# Side-chain changes in a minibinder against a bacterial YaeQ family protein

The binder covers a stretch of exposed β-strands and neighbouring loops on a bacterial YaeQ family protein. On this surface, a phenylalanine, a tyrosine and a leucine lie among polar and acidic side chains. The 92-residue minibinder meets them mainly through helix 3 and the loop that follows it.

Target sequence: MALKAIIHKAALNVSDLDNNLYGDHTLTVARHPSETEERMMVRLLAFALNAPPDNDQGTLEFGKDMWEPDEPALCQRDLTGLTVHEIELGQPEEKRLVRACGRSRRVTVFTYGSTAEAWWASVAEKLSRVRNLRVWMLPPAQVAELGPLADKSMDLQVTVQDGAWFVGQGGKTVEINPVPLFGA

Starting binder sequence: SRLVAALDRATEEARRDPAAFSRFYDAHRERIRRLMRRASPEAARRAGDYLRAMQNLKEQRELRRREGLRPLSLRGSEGAADGLKEFLRENQ

All structures and effects on binding described here are computed, not measured. Each round alters the best design so far, called the parent, and a variant replaces the parent only if it ranks higher. Target residues are labelled as such; all others belong to the binder.

## Helix 3 and its flanking residues

Following R64W+G76N in round 1, the target is predicted to be bound less well than by the parent. R64, on helix 3, rests against target F166 and forms a salt bridge with target E175, while G76, on helix 4, grazes target L17 and Q161. The variant cannot be placed reliably. Tryptophan cannot keep the charge pair, a plausible cost, though asparagine may also crowd position 76.

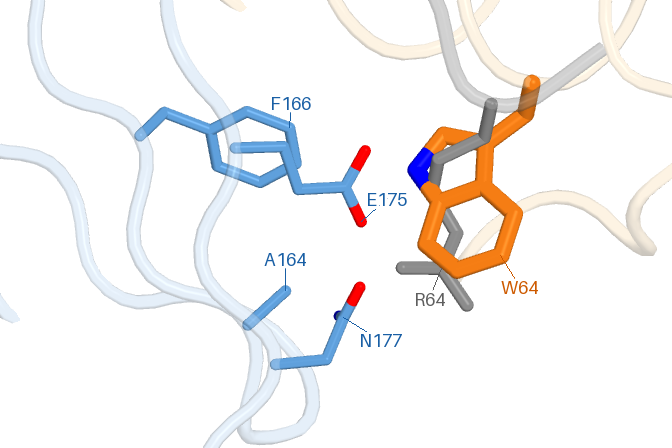
R64W overlaid on the parent's pose near target F166 and E175, with the old side chain gray, the new one orange and target residues blue. These views use one predicted model apiece and draw its polar contacts as dashes; the text goes by what most predictions agree on, which may be fewer bonds.

The Q60Y+L72H variant of round 2 is predicted to bind far worse. In the parent, Q60 on helix 3 hydrogen-bonds to target T159 and touches target F166, and loop residue L72 lies against target Q161, D162 and F166. No dependable pose emerges. Both changes border the same target ring, so either added bulk or added polarity could be responsible.

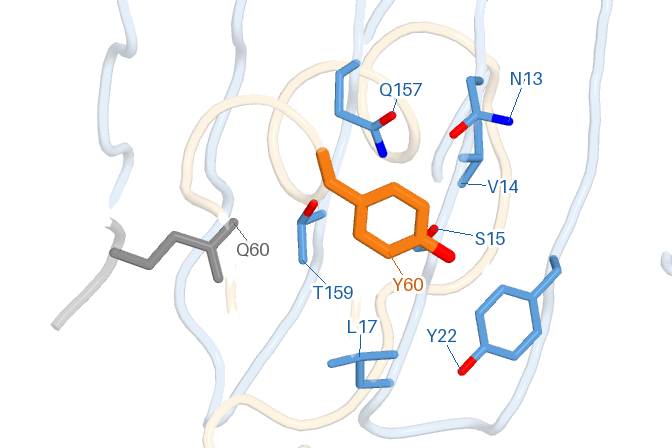
Q60Y overlaid on the parent's pose, with target residues including L17, Q157 and T159.

In round 3, D49Y+A80I leaves predicted affinity greatly diminished. D49, on helix 3, hydrogen-bonds to target N13 and contacts target Y22, which A80 on helix 4 only brushes. Tyrosine removes a negative charge near target D24, but the two larger side chains may fit poorly around target Y22. Their contacts are uncertain, and the starting design remains the parent.

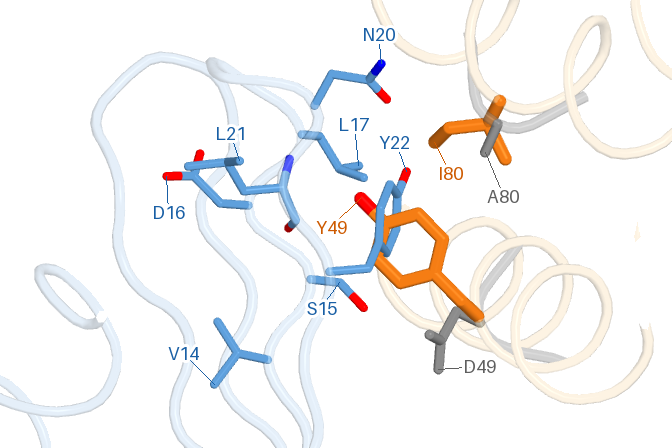
D49Y+A80I overlaid on the parent's pose near target L17, N20 and Y22.

Round 4 modifies the binder through N56F+Q92E, and its predicted affinity rises sharply. N56, on helix 3, scarcely reaches target Q157 and T159, whereas F56 packs against target T159, F166 and T173. Position 92 has no steady contact before or after, so the likelier cause is the new ring covering an aromatic and threonine patch, although the changes are not separated.

Nearby, L57 gains contact with target L17 and Q161, and S73 adds a hydrogen bond to target Q161. Q60 stops packing against target T159, and L63 and R64 leave target F166. Both changes are carried forward.

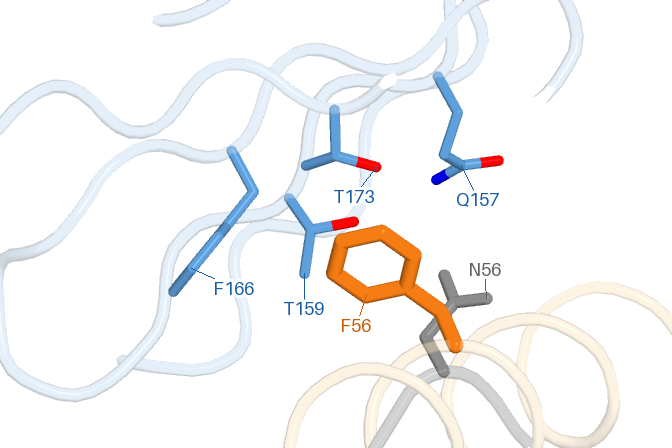
N56F with target Q157, T159, F166 and T173.

The round 5 pair, D49E+R64L, is computed to be strongly affinity-reducing. D49 lies against target Y22, and R64 still pairs with target E175. The variant has no trustworthy pose, but leucine cannot form that salt bridge, and glutamate keeps a negative charge on a longer arm near target D24. Either could contribute.

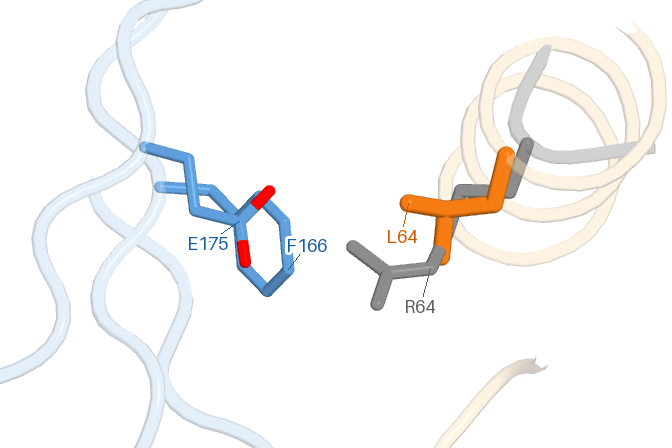
R64L overlaid on the parent's pose beside target F166 and E175.

## Helix 4 away from the contact surface

The effect of E90R in round 6 is improved predicted engagement of the target. Neither side chain at this helix 4 position makes a steady target contact, although L72 gains packing against target Q161. The contacts offer no direct explanation; a more positive binder may simply suit this acidic surface. E90R joins the parent.

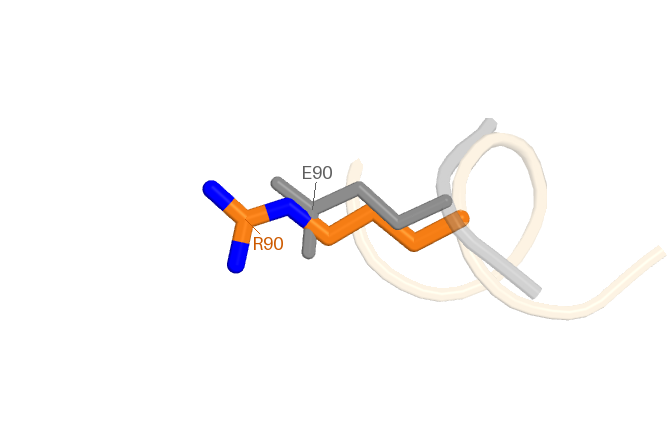
E90R, with no target residue close enough to be drawn.

## The helix 3 face along the target strands

Following Y50H+L57F in round 7, the target is expected to be bound far more weakly than by the parent. Y50 lies against target Y22, and L57 against target L17 and Q161. The variant's placement is unresolved. Histidine offers a smaller, more polar ring, and phenylalanine may be too broad for the space that leucine fills.

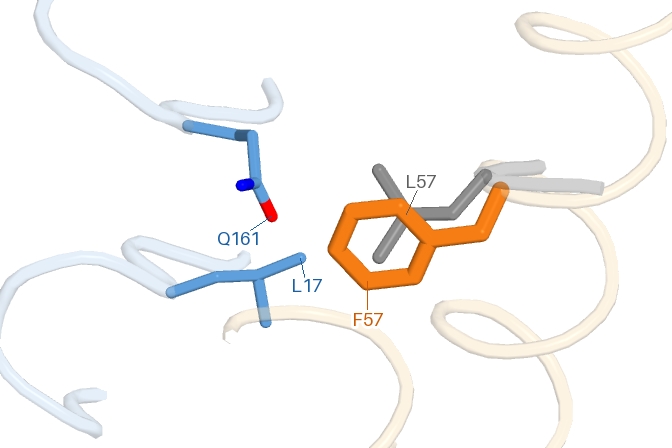
L57F overlaid on the parent's pose beside target L17 and Q161.

The Y50R+R52P variant of round 8 binds far worse in the prediction. Y50 supplies aromatic contact with target Y22, while R52 only skims target N13 and Q157. No reliable new contacts can be assigned. Proline may distort helix 3, so the loss cannot be attributed to the missing tyrosine alone.

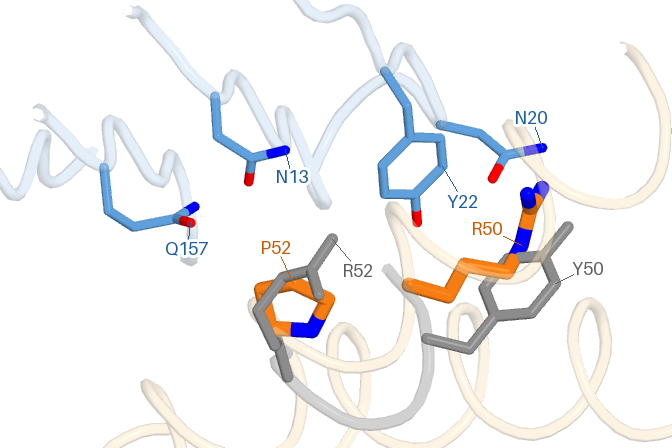
Y50R+R52P with target N13, N20, Y22 and Q157.

With F56W+S73E+A80L in round 9, predicted affinity is much diminished. In the parent, F56 covers target T159, F166 and T173, loop residue S73 hydrogen-bonds to target Q161 and D162, and A80 just reaches target Y22. The variant finds no clear binding position. All three side chains grow, and glutamate would sit near acidic target D162, making crowding and repulsion both plausible.

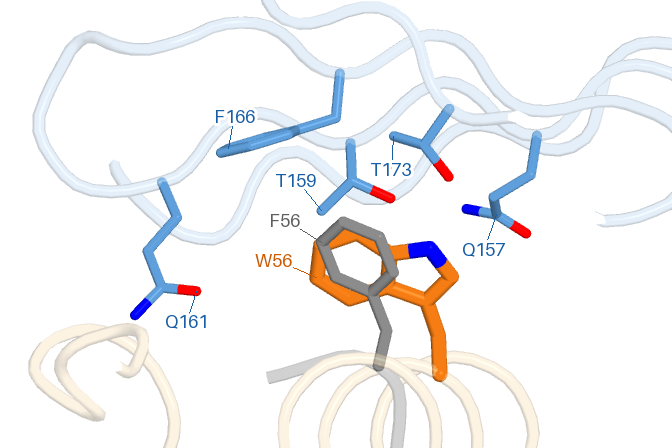
F56W with target Q157, T159, Q161, F166 and T173.

Round 10 alters the binder through D49S+Y50L+G76A, and its modelled affinity falls steeply. D49 and Y50 both touch target Y22, D49 hydrogen-bonds to target N13, and G76 makes a backbone hydrogen bond with target Q161. The new pose is uncertain. Smaller side chains may cover the target tyrosine poorly, and even a methyl group at position 76 may hinder close approach.

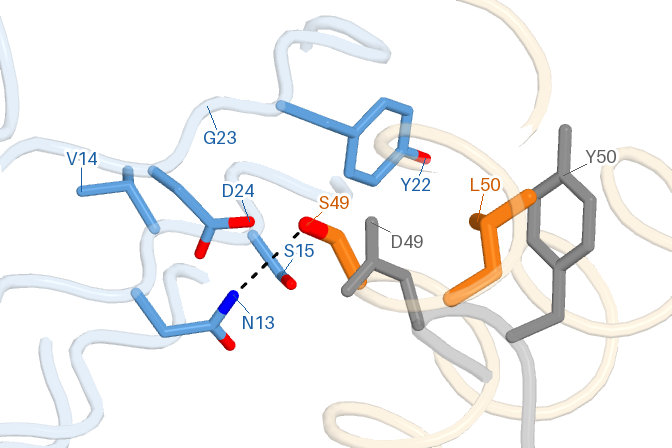
D49S+Y50L with target residues including N13, Y22 and D24.

R45M, in round 11, is classed as affinity-reducing in the prediction. R45, on helix 3, makes only glancing contact with target D24. Methionine packs against that aspartate, while D49 loses its packing with target Y22. A positive charge near the carboxylate probably serves better than a nonpolar group touching it.

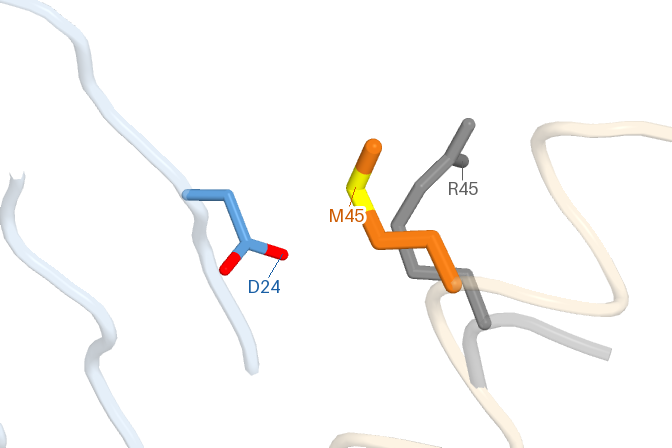
R45M beside target D24.

The effect of F56E in round 12 is reduced predicted engagement relative to the parent. Glutamate exchanges the ring's packing for a hydrogen bond to target T159, and R52 gains hydrogen bonds to target N13 and Q157. However, L57 leaves target L17 and Q161, and S73 loses a hydrogen bond to target Q161. This single change suggests that the new polar contacts do not make up for the phenylalanine.

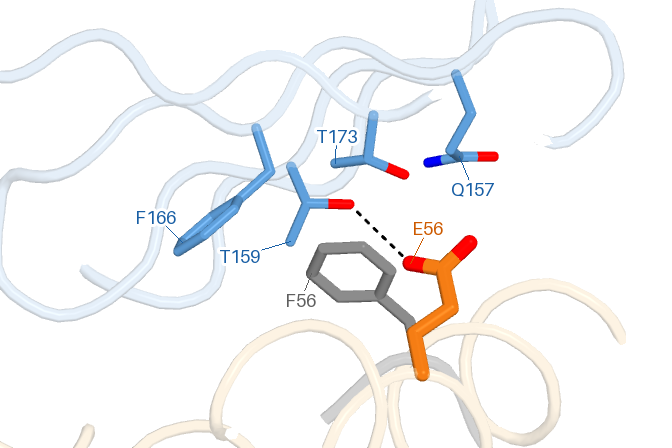
F56E with target Q157, T159, F166 and T173.

Following R46W+A53F in round 13, binding is predicted to be far weaker. On helix 3, R46 lies against target Y22 and A53 against target L17. The variant cannot be positioned with confidence. Since alanine already reaches the target, phenylalanine may have no room there, though tryptophan could also interfere.

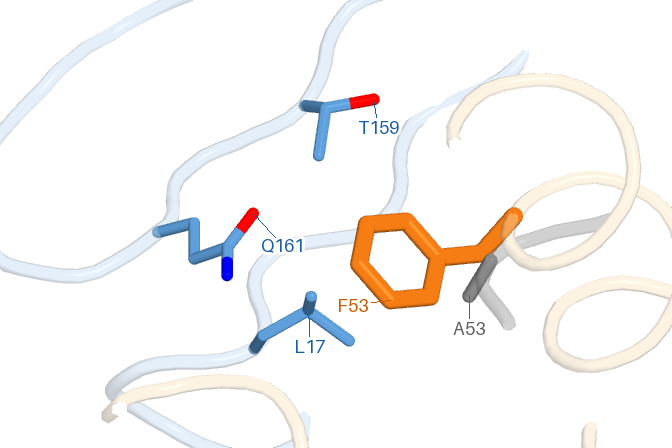
A53F with target L17, T159 and Q161.

The R46Y+L57S variant of round 14 is also predicted to bind far worse. Y46 preserves contact with target Y22, while S57 replaces packing against target L17 and Q161 with a hydrogen bond to the latter. L72 gains target D162 but leaves target F166, F56 leaves target T173, and S73 loses a hydrogen bond to target Q161. Removing the leucine may loosen the surrounding interface, but its effect is not isolated.

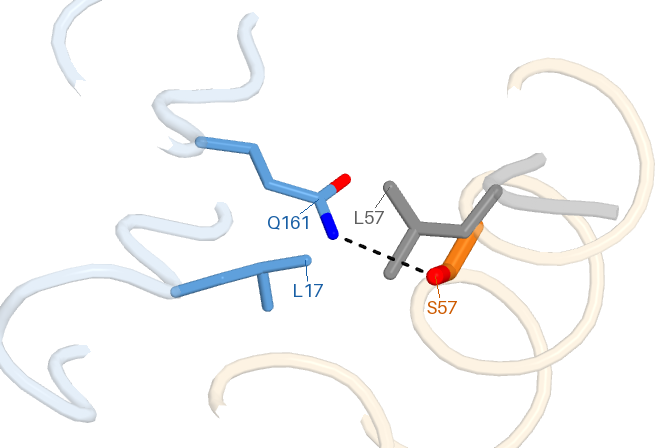
L57S beside target L17 and Q161.

In round 15, R45S+F56L leaves computed affinity far below the parent's. S45 hydrogen-bonds to target D24, which arginine only grazes. L56 keeps target T159 and F166 but misses target T173. R52 gains packing with target Q157, while L72 loses its packing and G76 its backbone hydrogen bond with target Q161. The lost ring, the lost charge or both may be responsible. The parent is still the round 6 design.

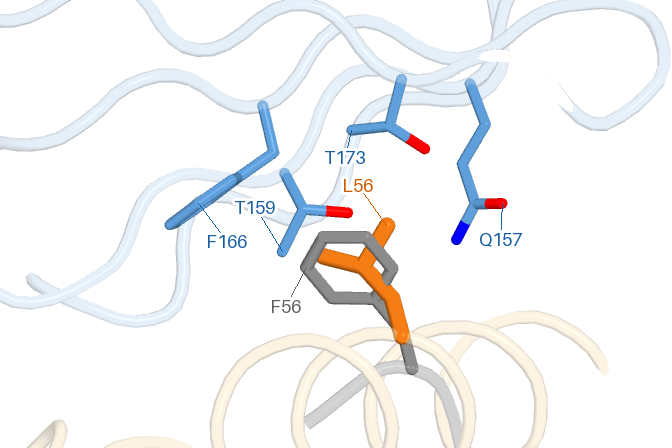
F56L with target Q157, T159, F166 and T173.

## The far end of helix 3 and the contact face of helix 4

Round 16 modifies the binder through R33E+Q60I+G79R, and its predicted affinity rises. I60 keeps the contact of Q60 with target F166, now through a wholly nonpolar side chain. On helix 4, R79 hydrogen-bonds to the backbone of target L17, whereas glycine has no steady contact. Position 33, on helix 2, makes no lasting contact in either form.

F56 extends its packing to target Q157 and V167, although L57 leaves target Q161 and S73 loses its backbone hydrogen bond with target D162. Better burial of the target phenylalanine and the reach of the arginine are both plausible contributors. All three changes are carried forward.

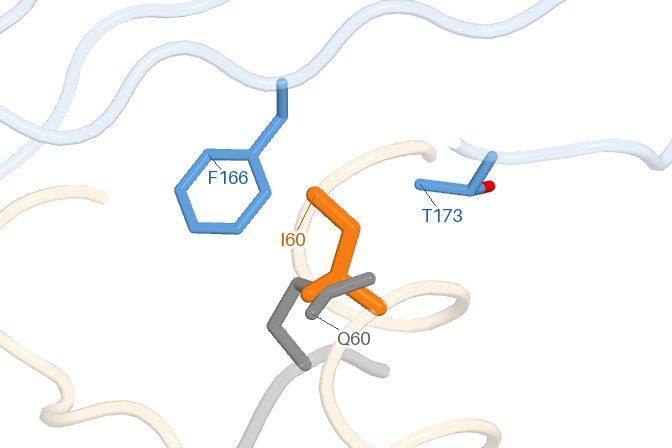
Q60I beside target F166 and T173.

The round 17 pair, L63K+A80V, is computed to be affinity-enhancing. On helix 3, K63 packs against target T173, which leucine hardly reaches. On helix 4, V80 turns a marginal contact with target L17 into packing, while L57 loses a contact with target T159. Both new side chains may fill gaps at the rim, and lysine adds positive charge, but their shares are unknown. Both changes are kept.

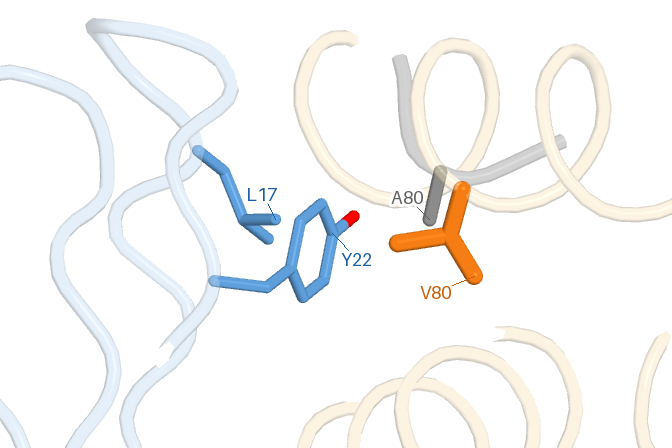
A80V beside target L17 and Y22.

## The interface as a whole

The best design carries R33E+N56F+Q60I+L63K+G79R+A80V+E90R+Q92E and is predicted to bind far better than the start, with a confidently modelled interface.

Its sequence is: SRLVAALDRATEEARRDPAAFSRFYDAHRERIERLMRRASPEAARRAGDYLRAMQFLKEIREKRRREGLRPLSLRGSERVADGLKEFLRRNE

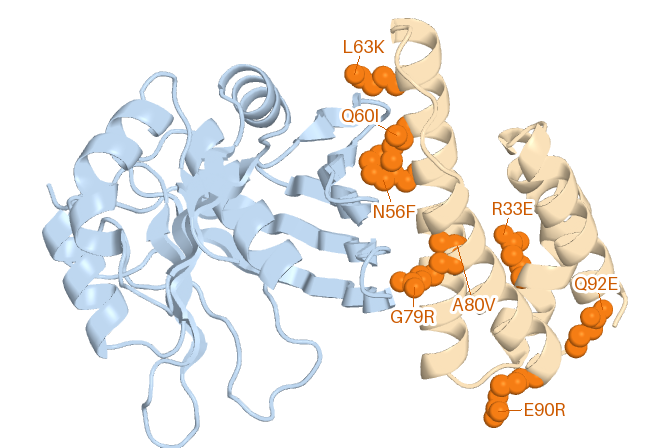
The final complex, with the target pale blue, the binder pale orange and side chains that differ from the start as orange spheres.

The predictions favor phenylalanine at position 56, covering the strand surface around target T159, F166 and T173. Aliphatic residues surround it in the best design: I60 meets target F166, while L57 and V80 meet target L17. Further along helix 3, R46, D49 and Y50 gather around target Y22.

At the rim, the favored design pairs R64 with target E175 and R75 with target D162, sets K63 against target T173, and extends R79 to the backbone of target L17 and D18. L72 packs against target Q161 and F166, while the small S73 and G76 hydrogen-bond to target Q161.

The predictions argue most directly against glutamate at position 56 and methionine in place of R45. With less certainty, because these changes come in combinations, they also disfavor large rings at positions 49, 53, 57 and 60, serine at 57, an acid at 73, proline within helix 3, and replacement of Y50, R64 or G76. Overall, they favor a closely fitted nonpolar center bordered by hydrogen bonds and positive charge.